Minibinder variants against an HTH cro/C1-type domain-containing protein

The target is an HTH cro/C1-type domain-containing protein from Pseudomonadota.

Target sequence: MNTRYPLKTLSQLRPLLVGFRKKQGLTQKEVSARLGVTQQTYARLEANPETASIERLFRVFNVLGIEMTLCETQAAESDAPARDDSPARREAW

Starting binder sequence: SEADEFEFFMKLIQELFRQKPGSSEARQQFREQLRSMKSRGKKIKLELRLKGDPDTVVEFESPDPKEVYDFLLSLLAKIEEEEEEKKQ

Structure prediction before any mutation:
Amino acid sequence: MNTRYPLKTLSQLRPLLVGFRKKQGLTQKEVSARLGVTQQTYARLEANPETASIERLFRVFNVLGIEMTLCETQAAESDAPARDDSPARREAW
Amino acid sequence: SEADEFEFFMKLIQELFRQKPGSSEARQQFREQLRSMKSRGKKIKLELRLKGDPDTVVEFESPDPKEVYDFLLSLLAKIEEEEEEKKQ
Repeated sequence: MNTRYPLKTLSQLRPLLVGFRKKQGLTQKEVSARLGVTQQTYARLEANPETASIERLFRVFNVLGIEMTLCETQAAESDAPARDDSPARREAW
Repeated sequence: SEADEFEFFMKLIQELFRQKPGSSEARQQFREQLRSMKSRGKKIKLELRLKGDPDTVVEFESPDPKEVYDFLLSLLAKIEEEEEEKKQ
């Protein structure tokens, strides 16, 4: 079952990054080593990701295996058909 | 704030295309999709997903669809222009 988490404010990015890191089974020390920064530096980024440079955030995404895709937002919530796996959406861009 | 979220959304998209600009064909298809979405008033969202894990998706919706479409179309045009200049 797919779980979708709306990111409605930038402050919500923190718990999401923590969740992604833990799903990968990584400690902050392991992530910081892969990034080439101190554990303290990574911990600050993870705690306040909205204030980090975009370049650092993408390096974090790469280390964590996070893929970013552009998609169309549904105009209505009535996805009554159980099928919404249009191939065009999967090729995003 | 909404302005901060708009700027953050736009910066994420710029970086995404800088690292993975895609093929010219994929960008053209995306450009046509953007025009269609703009005419229908649809919003764009960014999805964050772990590679190989289909169960968890984080979604960040665009804050202002009109300005987002114009920005994205301009960004794609710049990418195409830069690629043509590199071939010379």

All structures and outcomes here are computed predictions, untested by experiment.

The first variant of the binder is Glu5Gln + Gln19Leu + Leu46Lys. Glu5 and Gln19, in helix 1, touch target Leu10 and Phe58 respectively, and Leu46, in strand 1, lies against target Met68 and Leu70. The variant is predicted to bind much worse than the start, and no reliable complex emerges. A charge among hydrophobic side chains at 46 is a plausible cause, though it is not tested alone.

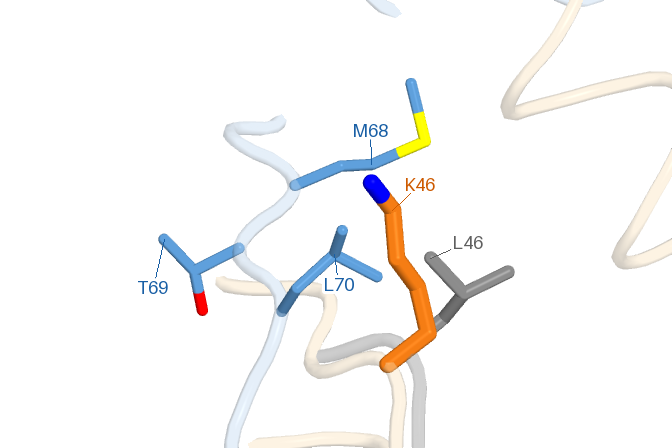
Leu46Lys beside target Met68 and Leu70, with the old side chain gray, the new one orange and target residues blue. The close-ups each come from a single predicted structure, whose polar contacts are dashed; the text counts only contacts that most of the models share.

Glu15Gln + Leu16Trp alters helix 1, where Glu15 touches target Ile54 and Phe58, and Leu16 touches target Phe58, Met68 and Leu70. The pair is predicted to strengthen binding and becomes the current lead. Gln15 keeps the same partners, while Trp16 gives up Phe58 but adds a hydrogen bond to the backbone of target Met68. The larger ring may fill this surface better, and the neutral amide may suit its nonpolar neighbors.

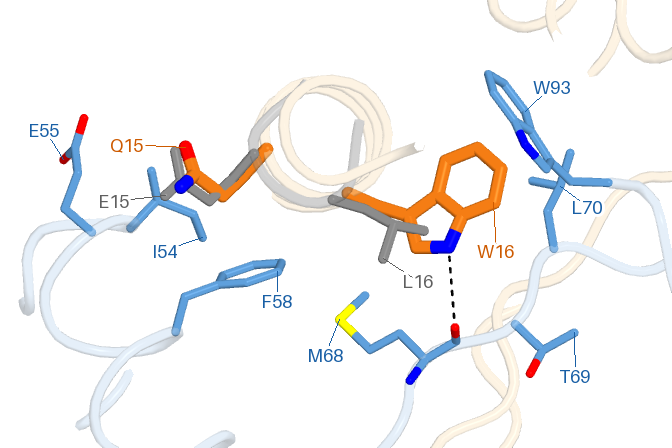
Leu16Trp and Glu15Gln near target Ile54, Phe58, Met68 and Leu70.

Next comes Phe8Tyr + Leu12Ser + Lys43Leu. In helix 1, Phe8 contacts target Leu10, Leu13, Ile54 and Leu57, and Leu12 contacts target Ile54, Phe58 and Met68. Lys43 pairs its backbone with target Thr73. This is a far poorer predicted binder than the current lead. Leu43 keeps the pairing, but the binder shifts and neither Tyr8 nor Ser12 holds a stable contact, suggesting that this hydrophobic patch tolerates hydroxyl groups poorly.

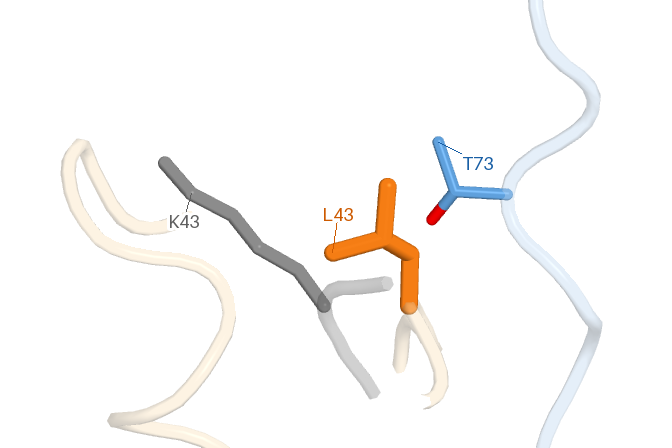
Lys43Leu beside target Thr73.

Gln33Glu + Leu34Tyr + Lys42Phe changes helix 2 and the following loop. Gln33 grazes the target's tail at Glu91 to Trp93, Leu34 has no lasting target contact, and Lys42 rests on target Glu72. Predicted binding weakens sharply, and the binder finds no dependable placement. These sparse contacts explain little, although Tyr34 might disturb the binder's own packing.

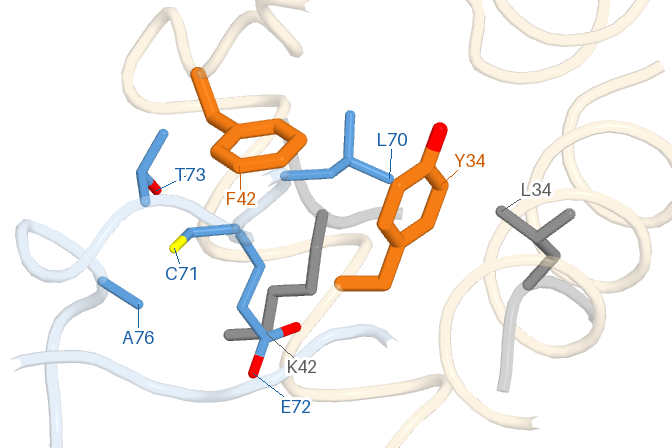
Lys42Phe and Leu34Tyr, overlaid on the earlier pose, near target Leu70 and Glu72.

In Lys11Arg + Arg49Ala, the helix 1 lysine touches target Ile54, and the strand 1 arginine pairs its backbone with target Glu67 while sitting near the like-charged target Arg4. The combination is predicted to bind much worse. Ala49 retains the pairing, but the binder moves, Arg11 loses Ile54, and Glu5 leaves target Thr9 and Leu10. Neither substitution obviously accounts for the movement.

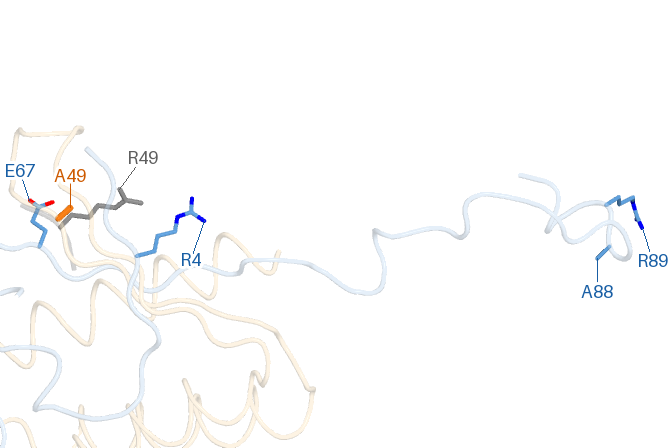
Arg49Ala near target Arg4 and Glu67.

Met37Ala + Lys42Ala + Arg49Ala shortens two side chains resting on target Glu72, along with the arginine near target Arg4. This variant is a better predicted binder and becomes the current lead. Ala37 now touches target Trp93, Ala42 stays on Glu72, and Ala49 keeps its backbone pairing, although Trp16 loses its hydrogen bond. Less repulsion from Arg4 may help, but Arg49Ala also appears in the previous variant, so its effect seems to depend on context.

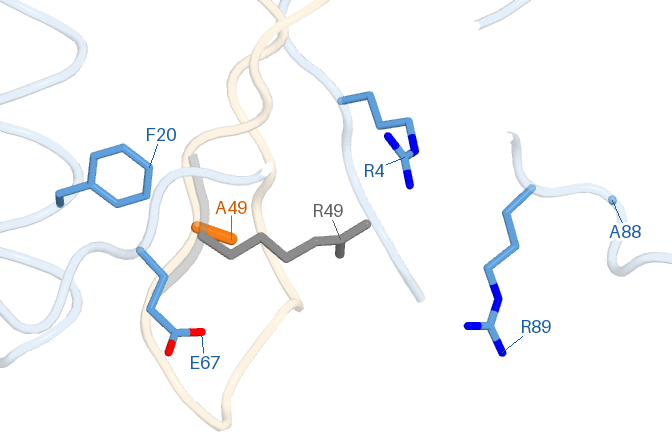
Arg49Ala with target Arg4, Phe20 and Glu67.

The next variant is Phe30Tyr + Ala42Phe + Tyr69Ser. Phe30 in helix 2 lies against target Trp93, Ala42 touches target Glu72, and Tyr69 in helix 3 only brushes both. It is predicted to weaken binding greatly. Phe42 extends to target Thr73 and Gln74, but binder residues 20, 30, 33 and 37 lose their contacts with Trp93. The added loop contacts apparently do not make up for releasing the target's tail.

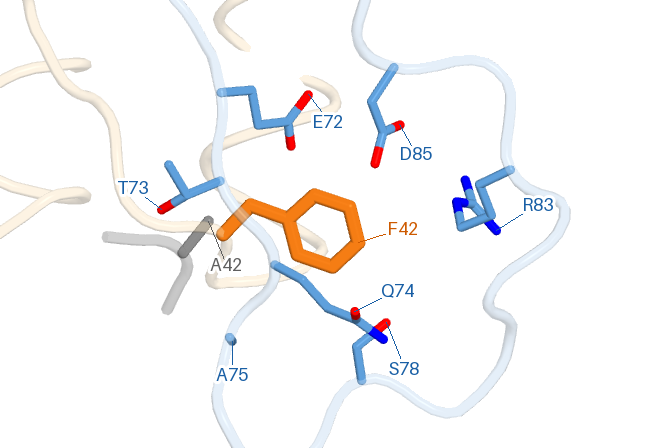
Ala42Phe beside target Glu72, Thr73 and Gln74.

Ala49Ile + Leu50Glu + Val57Asn involves both binder strands. Ala49 pairs with target Glu67, Leu50 contacts target Phe20, Lys23 and Gln24, and Val57 pairs with target Thr3 and Tyr5. The result is a much poorer predicted binder. The pairings persist, and Glu50 even gains a salt bridge to target Lys23 and a hydrogen bond to Gln24. Placing a carboxylate against Phe20 may cost more than these return, and asparagine generally suits strands less well than valine.

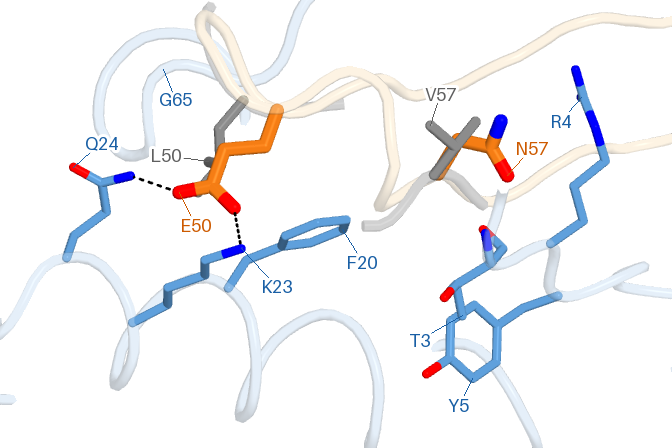
Leu50Glu and Val57Asn near target Thr3, Tyr5, Phe20, Lys23 and Gln24.

In Glu5Arg + Gln33Glu + Leu46Tyr, the original Glu5 touches target Thr9 and hydrogen bonds to the backbone of target Leu10, Gln33 touches target Trp93, and Leu46 touches target Leu70. The variant is predicted to bind far worse. Arg5 and Glu33 both disengage. Tyr46 reaches target Ile54 and Met68, but binder Leu12 loses the former and Trp16 the latter, so the ring may be crowding out helix 1.

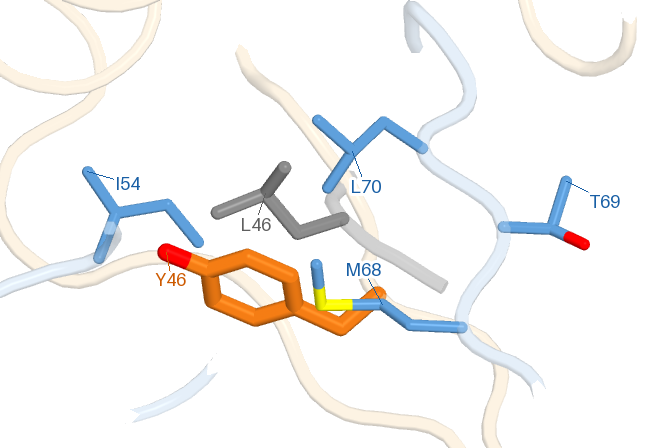
Leu46Tyr among target Ile54, Met68 and Leu70.

Lys45Met + Lys51Tyr replaces a strand 1 lysine that pairs with target Cys71 near target Arg4 and Arg90, and a loop lysine that pairs with target Gly65 and touches Glu67. Binding is predicted to be much weaker. Both backbone pairings survive and the like-charge proximity disappears, yet Met45 stops packing against Cys71 and binder contacts with target Trp93 fall away. Losing a positive charge near Glu67 may contribute, but the cause is unclear.

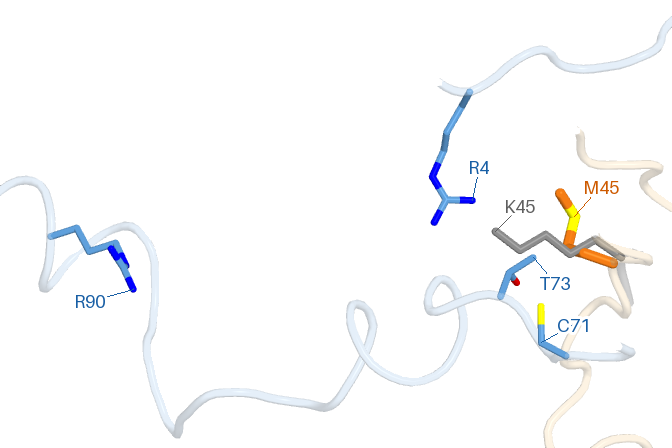
Lys45Met near target Arg4, Cys71, Thr73 and Arg90.

Lys11Arg + Lys43Gly + Ile44Leu changes residues that meet target Ile54, Thr73 and Leu70, respectively. It is predicted to bind better and becomes the current lead. All keep their partners, Gly43 adds a backbone hydrogen bond to Thr73, binder Glu61 also bonds to Thr73, and Trp16 regains its bond to target Met68. Glycine may let the end of the strand settle closer. Arg11, earlier part of a poorer variant, cannot be credited on its own.

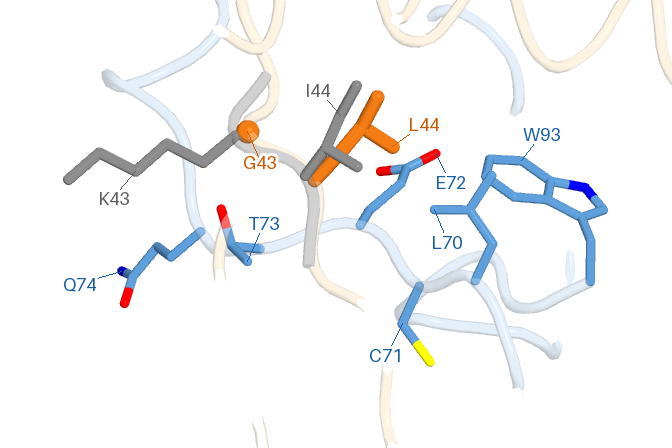
Lys43Gly and Ile44Leu along target Leu70 to Gln74.

Glu5Gln + Phe8Glu + Ala42Arg alters the residue at target Thr9 and Leu10, the ring against target Leu10, Leu13, Ile54 and Leu57, and the alanine on target Glu72. Predicted binding falls steeply, with no trustworthy arrangement of the complex. Putting an acid into the hydrophobic patch that holds Phe8 is the likeliest explanation.

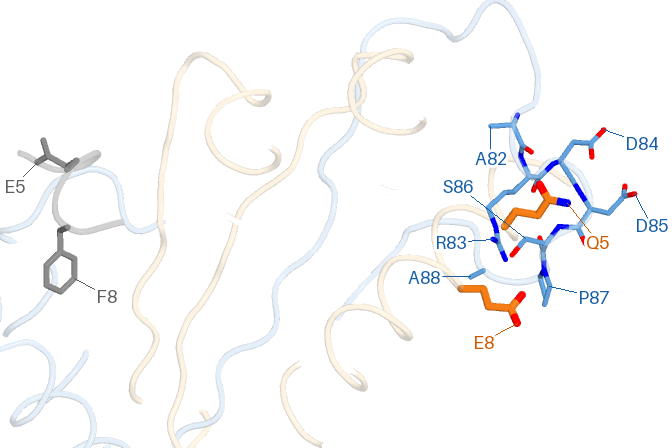
Phe8Glu and Glu5Gln, overlaid on the earlier pose, with target Ala82 to Ala88.

In Leu12Tyr + Gln15Leu + Lys45His, Leu12 starts among target Ile54, Phe58 and Met68, Gln15 on target Phe58, and Lys45 on target Cys71 and Thr73. These mutations are predicted to weaken binding considerably. The binder shifts, leaving Tyr12 with only Phe58, Leu15 against target Glu67, and His45 with only its backbone pairing. Tyrosine may be too large for a site where serine may have been too small.

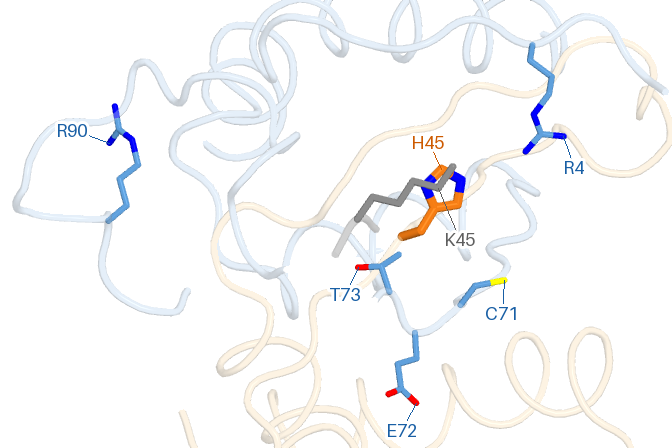
Lys45His near target Arg4, Cys71 and Thr73.

Trp16Ile + Ala49Leu replaces the tryptophan that bonds to target Met68 and touches target Leu70 and Trp93, plus the alanine paired with target Glu67. The variant is predicted to bind much worse. Ile16 reaches target Phe58 but loses Leu70 and the hydrogen bond, while Leu49 gains nothing. The smaller side chain at 16 probably fills the site less well.

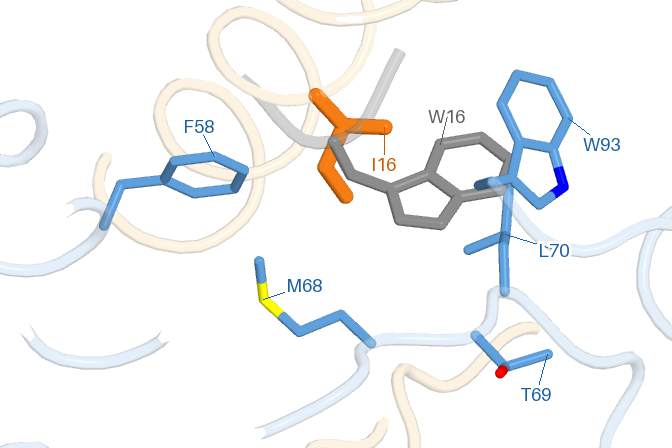
Trp16Ile among target Phe58, Met68, Leu70 and Trp93.

Gln15Glu + Trp16Phe + Ala42Lys changes the glutamine on target Phe58, the tryptophan spanning target Met68, Leu70 and Trp93, and the alanine on target Glu72. It is a far poorer predicted binder. Phe16 touches Phe58 and Met68 but loses Leu70, Trp93 and the hydrogen bond, and Lys42 forms no salt bridge with Glu72. An aromatic ring alone may not suffice at 16, though the two reversions could share the blame.

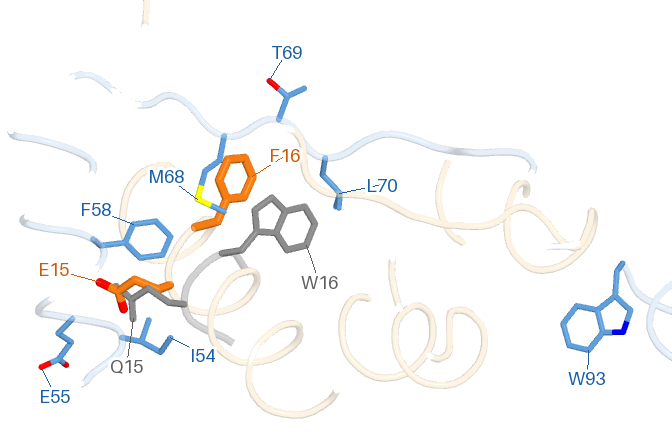
Trp16Phe and Gln15Glu near target Ile54, Phe58, Met68 and Trp93.

With Gly43Lys + Ala49Ser + Glu61Asp, the outgoing Gly43 and strand 2 Glu61 both hydrogen bond to target Thr73, and Ala49 pairs with target Glu67. Binding is predicted to weaken greatly. The strand pairings hold, but Lys43 loses the additional bond to Thr73 and Asp61 makes no stable contact. Aspartate may be too short to reach, and lysine may undo the closer fit allowed by glycine.

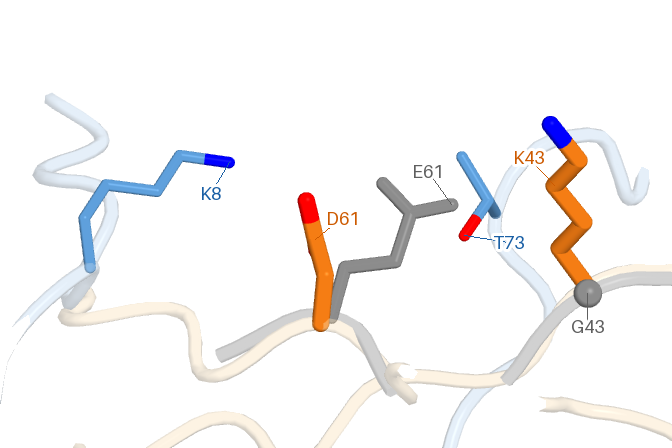
Gly43Lys and Glu61Asp with target Lys8 and Thr73, the earlier binder overlaid on the new pose.

The best design overall carries Lys11Arg + Glu15Gln + Leu16Trp + Met37Ala + Lys42Ala + Lys43Gly + Ile44Leu + Arg49Ala. It is predicted to bind far better than the start, with a confidently modelled interface.

Final binder sequence: SEADEFEFFMRLIQQWFRQKPGSSEARQQFREQLRSAKSRGAGLKLELALKGDPDTVVEFESPDPKEVYDFLLSLLAKIEEEEEEKKQ

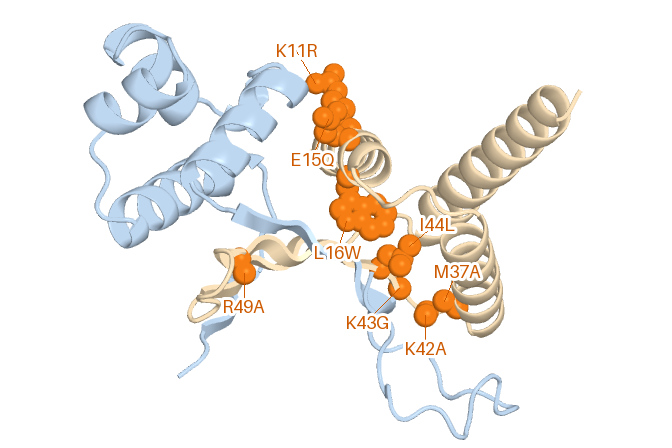
The whole final complex, with the target pale blue, the binder pale orange and side chains changed from the start as orange spheres.

The predictions favor a binder that pairs backbones with two target segments: binder residues 43 to 51 with target Gly65 to Thr73, and binder residues 55 to 59 with target Thr3 to Leu7. Hydrophobic side chains cover the adjoining surface, with Phe8 and Leu12 on the target patch formed by Leu10, Leu13, Ile54, Leu57 and Phe58, Leu44 and Leu46 on target Leu70, and Leu48, Leu50 and Val58 around target Phe20. Tryptophan is favored at 16, between target Met68, Leu70 and Trp93.

Around this core, the favored design has small residues at 37, 42, 43 and 49, and glutamate at 5 and 61 for hydrogen bonds. Binder Glu47 and Glu59 form salt bridges with target Arg4, as binder Arg40 does with target Glu72. Since every variant combines mutations, single-position preferences remain inferences. The predictions argue against charged or hydroxyl-bearing residues at 8, 12, 46 and 50, bulky residues at 42, and changes that loosen the hold on target Trp93, even when they add contacts elsewhere.